# Designing a minibinder for an Acinetobacter DUF5991 protein

A binder that lies across beta strands faces a chemical problem: it must shield the greasy parts of side chains from water while finding partners for the polar groups it buries. Here the strands belong to a DUF5991 domain-containing protein from Acinetobacter, and the binder is a helical protein of 88 residues. Nothing here is measured in the laboratory; all structures and binding effects are computational predictions.

Target sequence: MQAKNSSWYGNYSYYTSEELGTGNIATKEINLLLTSKKCQFSIAGFQVDNNYNCKAIESKKWLYIKDVKSGKLLGKIEFRKNKYYIYSDDVLDLNKNILYKNKL

Starting binder: MLEELEKYLKEFEELEKNVKNLEDRDRAAKVAEKFIKTAMKDPRLKKYKRKYELALKQLKKAKTPKDIKDSARSVRILFRAGVHELKN

The predicted pose of the binder on its target:
């Protein structure tokens, strides 16, 4: 079941950063662009710059994001109490997984 | 304030797209300095002062095209995070 009009459509962003012991900083950004015609999922950060065409599957409060080419689950998004939360192998701290949604 | 930060972020992103040498790096760093100076006027962003300073320092020290691109990407990510925090 693909995502329907307006409820999940948007541009979603997750940001994290961590100061390393050497005085350097490590960053990570996860972006999802979801429209009626597109699903684009990206991970950018320390030595990472991966972009995927995706398929979004809606089930109740969940949105599952799968890589079109491989079928791999890239992540899932929970809508809960008017906030969005990202769950992905690239999100290690599940206490800090708030996903920001902007309208198109 | 938010409008000014969005302006500098857009300028930085345009420079980041084509950054590959020391002159490009230095132009991007100057825009980043303007963003940070403006951001520090907003109490909600003052807590990120150290992270902004570290990222800018990392960019200014980058010498190879790869290091310049990687460090500029980190600055962009932090600036986007700050702008999004002000919007939400």
């Amino acid at each position: 079941m693909q995502a329907k009009n307006s409820s999940w459509y948007g541009n979603y962003s997750y940001y994290t950063s961590e100061e390393l012991g050497t005085g350097n900083i490590a960053t990570k950004e996860i972006n999802l662009l979801l429209t009626s015609k597109k699903c684009q999922f990206s991970i950018a950060g320390f030595q990472v710059d991966n972009n995927y065409n995706c398929k979004a599957i809606e089930s109740k409060k969940w949105l599952y994001i799968k890589d079109v080419k491989s079928g791999k689950l890239l992540g899932k998004i929970e809508f809960r109490k008017n906030k969005y939360y990202i769950y992905s192998d690239d999100v290690l701290d599940l206490n800090k997984n708030i996903l920001y949604k902007n309208k198109l | 304030m938010l409008e000014e930060l969005e302006k500098y972020l857009k300028e930085f992103e345009e420079l980041e797209k084509n950054v590959k040498n020391l002159e490009d790096r230095d132009r991007a760093a100057k825009v980043a300095e303007k963003f940070i100076k403006t951001a520090m006027k907003d109490p909600r962003l003052k807590k990120y002062k150290r992270k902004y300073e570290l990222a800018l320092k990392q960019l200014k020290k980058a010498k190879t095209p790869k290091d310049i691109k990687d460090s500029a990407r980190s600055v962009r990510i932090l600036f986007r995070a700050g702008v999004h925090e002000l919007k939400n």

Every substitution is in the binder, and each variant is built on and compared with the best design so far.

## The contact surfaces of helices 3 and 4

Q: What does K51Y do in helix 3?

A: Computed binding goes down. The lysine hydrogen-bonds to target S17 and rests against target I25. Tyrosine touches both but loses the hydrogen bond, and binder R50 stops packing against target E19. A flexible donor seems to suit this spot better than a ring.

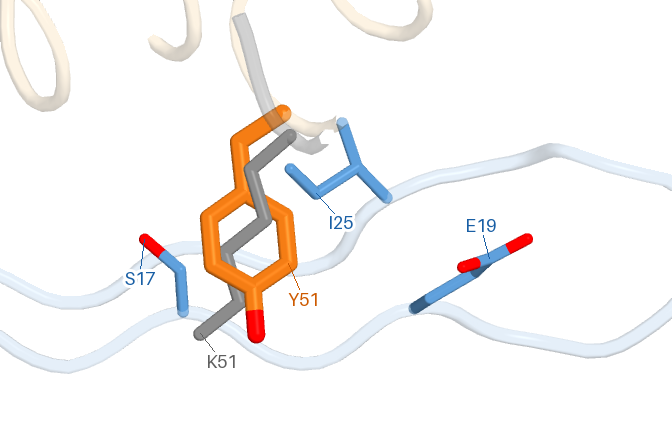
K51Y beside target S17, E19 and I25, with the old side chain gray, the new one orange and target residues blue. Only one of the repeated predictions is pictured each time, with dashes for its possible hydrogen bonds; a bond that most other predictions lack is treated as absent in the text.

Q: How do L78K, A81I, H84Y and N88E fare together?

A: Predicted affinity decreases sharply, and the complex can no longer be modelled reliably. Originally, L78 lies against target I25 and T27, A81 against target Y15, and H84 against target Y15 and Y100, with a hydrogen bond to target N102. Binder N88 has no consistent contact. Burying a lysine could be costly, but no single substitution can be blamed.

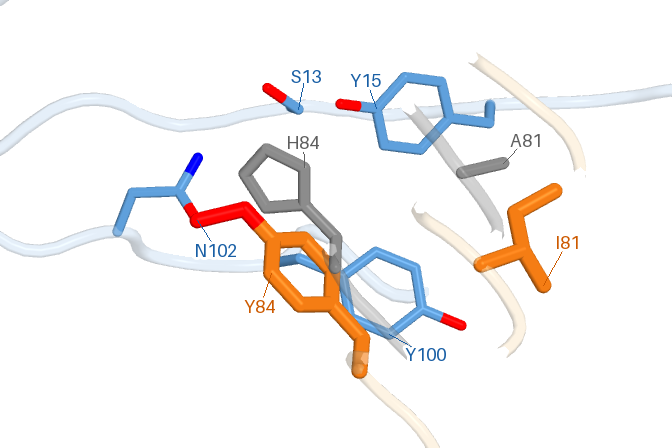
H84Y and A81I with target S13, Y15, Y100 and N102.

Q: What happens with R73H in helix 4?

A: Predicted binding is reduced. The arginine hydrogen-bonds to the backbone of target G45, whereas the histidine variant has no dependable placement. Histidine may be too short to reach that backbone.

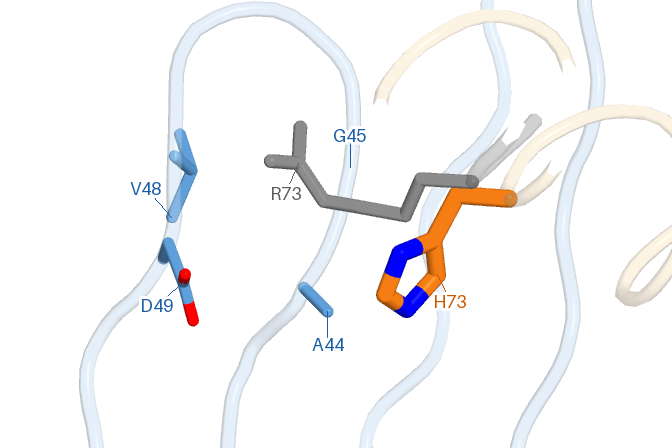
R73H with target A44, G45, V48 and D49.

Q: What about combining L54V, R73A, I77Q and N88A?

A: The result is a large predicted loss, with the binder's position left uncertain. Besides removing the arginine, this variant shortens L54, which contacts target E19 and G23. It also puts a polar amide in place of I77, which covers target T27, E29 and A44. Weaker packing plausibly contributes, though the effects cannot be separated.

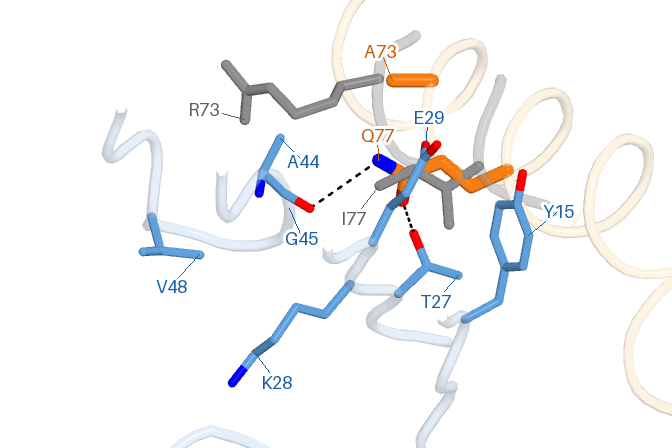
I77Q and R73A with target Y15, T27, E29, A44 and G45.

## Helix 2

Q: Does the charge reversal E23K matter?

A: Predicted binding is essentially unchanged. Neither side chain keeps a contact with the target, which probably explains the indifference. The glutamate stays.

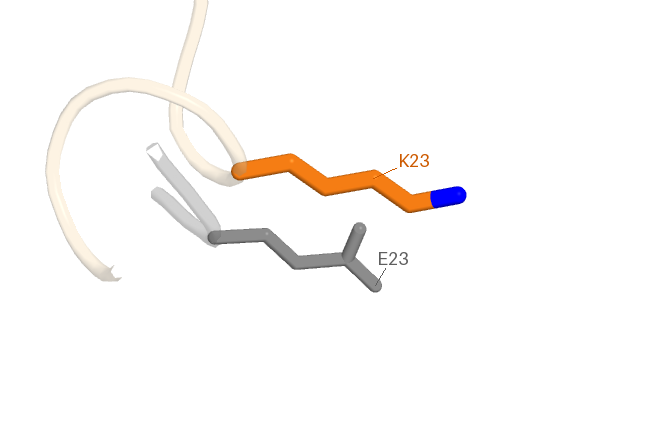
E23K, with no target residue near enough to draw.

## Helix 4 across the target's strands

Q: What is the effect of S74Y?

A: It is expected to hurt. Serine hydrogen-bonds to target T27. Tyrosine instead leans on target T27, G45 and F46, while binder I77 loses contact with target A44. The added surface apparently does not repay the lost hydrogen bond and disturbed packing.

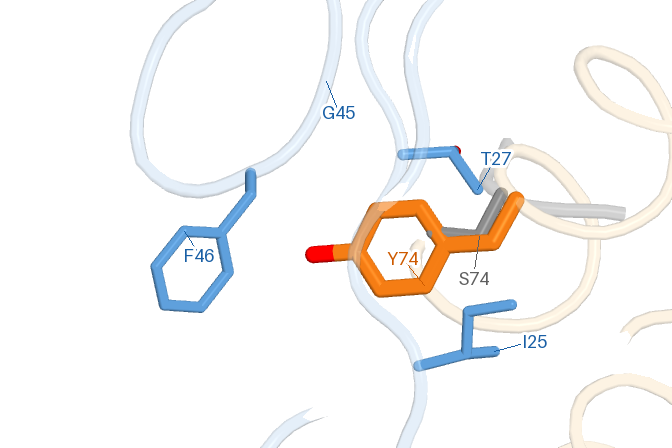
S74Y with target I25, T27, G45 and F46.

Q: How does R73Y compare?

A: Computed binding goes down, and the model settles on no trustworthy arrangement. With both histidine and tyrosine faring poorly, arginine's flexibility, charge or hydrogen bond to target G45 may matter more than bulk.

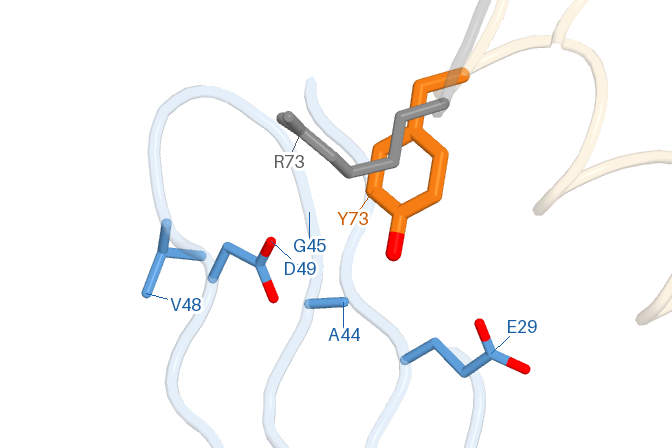
R73Y with target E29, A44, G45 and D49.

Q: What follows from R80N?

A: Predicted affinity stays about level, and the substitution is not kept. Asparagine preserves the arginine's contact with target Y15 but gives up its salt bridge to target E29, and binder I77 parts from target A44. This salt bridge appears dispensable, perhaps because binder R76 also pairs with that glutamate.

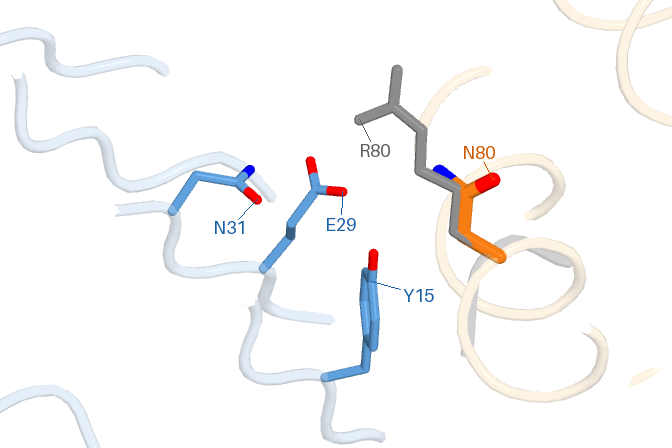
R80N with target Y15, E29 and N31.

Q: And R80Y, at the same position?

A: Predicted binding is improved, making this the best design so far. Tyrosine also gives up the salt bridge and lies against target Y15. Binder I77 gains contact with Y15 and leaves target A44, while binder L78 loses target T27 and binder A81 loosens from Y15. Since asparagine gives no gain, the likely benefit is a broad ring against the target's aromatic side chain.

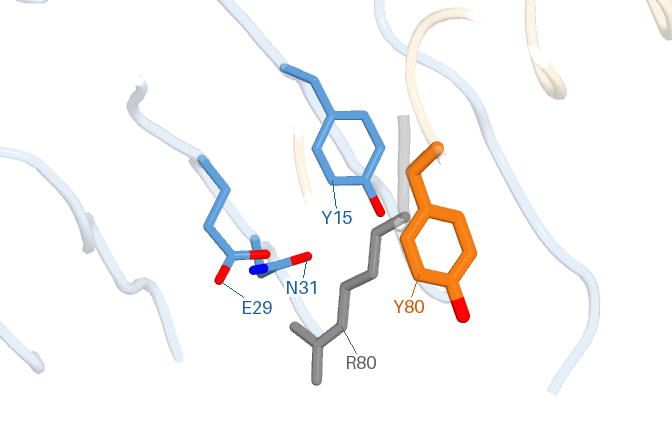
R80Y with target Y15, E29 and N31.

Q: With Y80 in place, what does R76Q do?

A: Predicted affinity decreases. The arginine forms a salt bridge with target E29, whereas the shorter, neutral glutamine makes no lasting contact. With R80 already replaced, this probably removes the charge pairing that E29 still relies on.

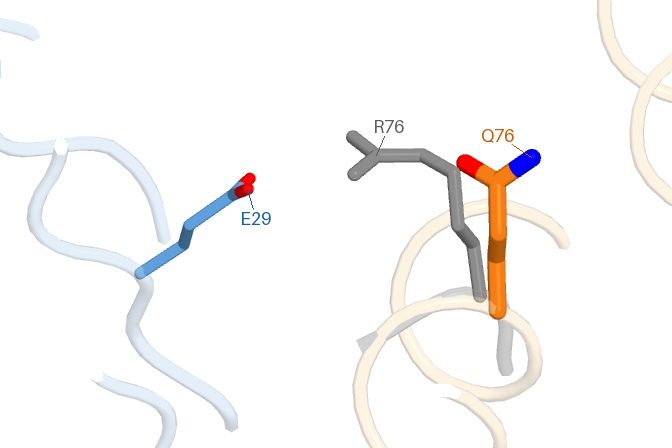
R76Q with target E29.

Q: How does A81E fare?

A: It brings a predicted gain and is carried forward alongside R80Y. Alanine only grazes target Y15. Glutamate extends along target Y15 and T16 and hydrogen-bonds to both the backbone and side chain of target S17, while binder L54 picks up target I25. The carboxylate seems to satisfy polar groups that alanine cannot reach.

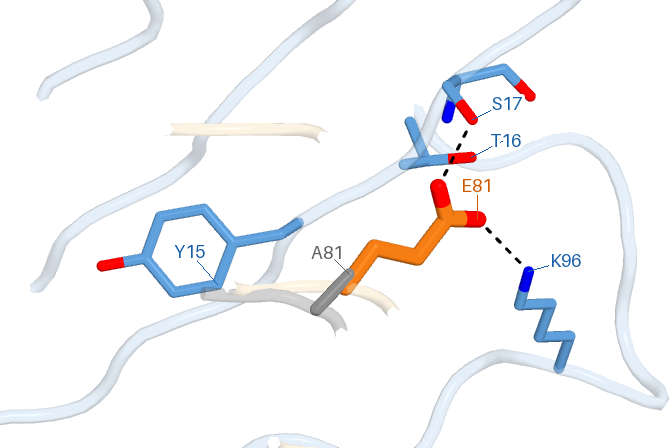
A81E with target Y15, T16, S17 and K96.

Q: What comes of A55E, R73E, S74T and Y80R together?

A: Computed binding goes down steeply, leaving no credible model of the complex. Beforehand, A55 only brushes target I25, and R73 lies loosely near target E29, A44, G45 and D49. Binder S74 hydrogen-bonds to target T27, and binder Y80 contacts target Y15. Glutamate at 73 could repel the nearby acids, and Y80R undoes an earlier gain, but the share of each substitution is unknown.

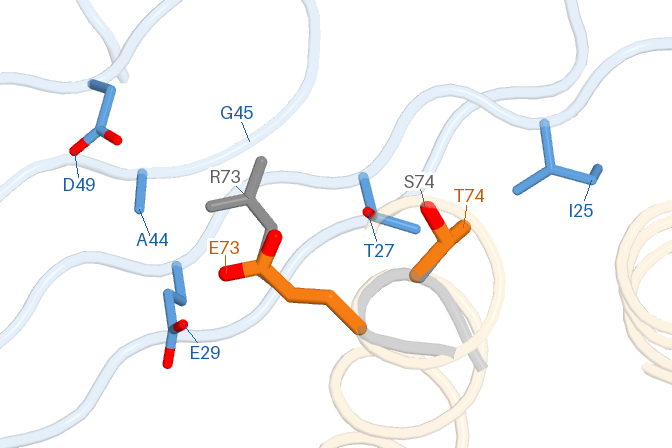
S74T and R73E, overlaid on the earlier design's pose, with target T27, E29, G45 and D49.

## Around target Y100 and S17

Q: What does K87Y do near the end of helix 4?

A: Predicted binding is about the same, so lysine remains. It both touches and hydrogen-bonds to target Y100, while tyrosine only packs there. Either the bond is worth little or the ring compensates.

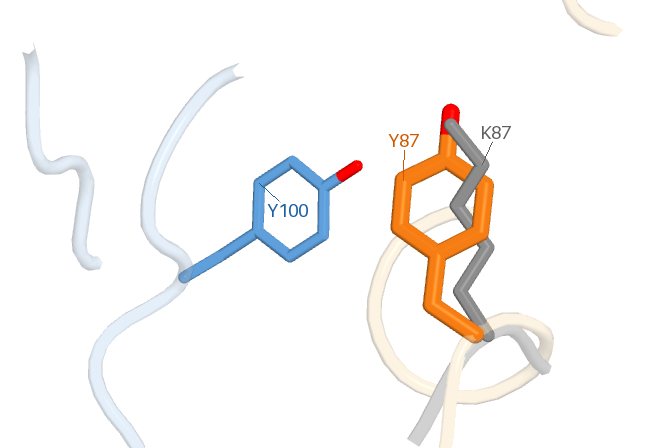
K87Y with target Y100.

Q: What happens with E81M?

A: This substitution is expected to hurt. Methionine still lies along target Y15, T16 and S17, but the glutamate's hydrogen bonds to S17 disappear. Binder K51 also loses its bond to the S17 backbone, and binder K87 stops packing on target Y100, although binder R73 gains target A44. The comparison suggests that glutamate's polar tip matters beyond its length.

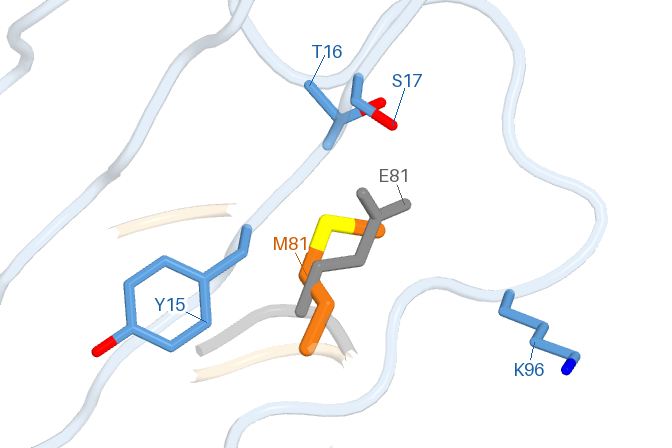
E81M with target Y15, T16, S17 and K96.

Q: How about K87I?

A: Computed binding hardly moves, and lysine again stays. Isoleucine keeps the contact with target Y100 without the hydrogen bond. As lysine, tyrosine and isoleucine fare alike, that bond probably contributes little.

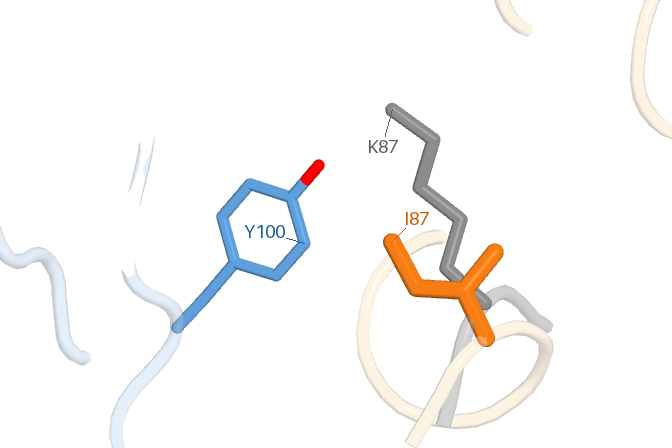
K87I with target Y100.

## Helix 3 beside target E19 to I25

Q: What do E23K, R50Y, L54Y and K87Y do in combination?

A: Predicted affinity increases, and all four are kept. Binder R50 gives up its salt bridge with target E19 for a tyrosine that covers target E19, G23 and I25 and hydrogen-bonds to the G23 backbone. Binder L54, which touches those same residues, becomes a tyrosine lying on target N24 and I25 and hydrogen-bonding to N24. Binder L78 gains contacts with target S17, I25 and T27, while binder Q58 loses its bond to the I25 backbone.

Binder K23 remains away from the target, and binder Y87 rests on target Y100. Those two substitutions are each neutral alone, which points toward the helix 3 tyrosines, though neither tyrosine is tested separately.

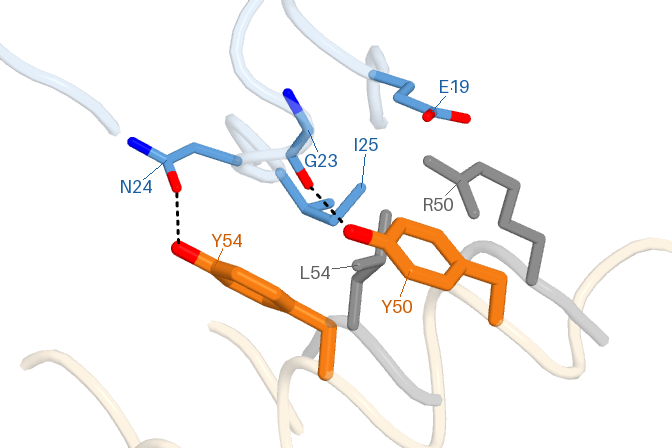
L54Y and R50Y with target E19, G23, N24 and I25.

## The assembled interface

The best design overall carries E23K, R50Y, L54Y, R80Y, A81E and K87Y. Its predicted binding is far better than that of the starting binder, and its interface is modelled with confidence.

Final binder: MLEELEKYLKEFEELEKNVKNLKDRDRAAKVAEKFIKTAMKDPRLKKYKYKYEYALKQLKKAKTPKDIKDSARSVRILFYEGVHELYN

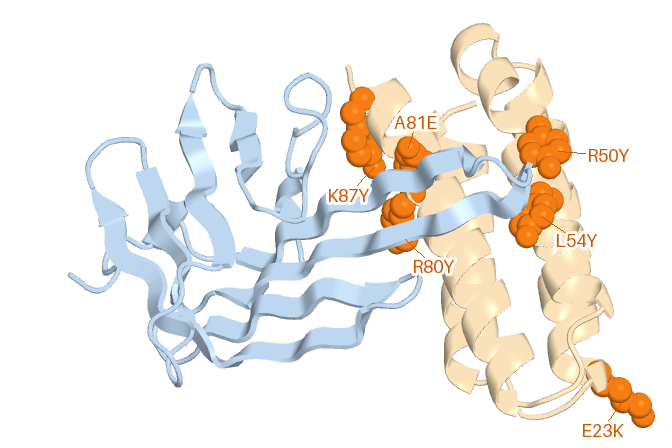
The whole final complex, with the target pale blue, the binder pale orange and side chains that differ from the start as orange spheres.

## What this target wants

The predictions favor an aromatic ring at binder position 80 against target Y15, with binder I77 and H84 packing alongside and binder L78 covering target I25 and T27. They favor glutamate at 81, which hydrogen-bonds to target S17 and, in the final model, forms a salt bridge with target K96. Binder K51 supplies a donor for S17, binder S74 a small hydroxyl partner for T27, and binder R76 a positive charge for target E29.

Tyrosines at 50 and 54 appear to suit the target's E19 to I25 stretch, though the evidence covers them only within a combination. Binder positions 23 and 87 tolerate the alternatives tried.

The predictions argue against tyrosine at 51 or 74, methionine at 81 and glutamine at 76, each of which removes a polar interaction. They also favor keeping binder R73: it makes no firm contact in the final model, yet every variant that replaces it loses predicted binding.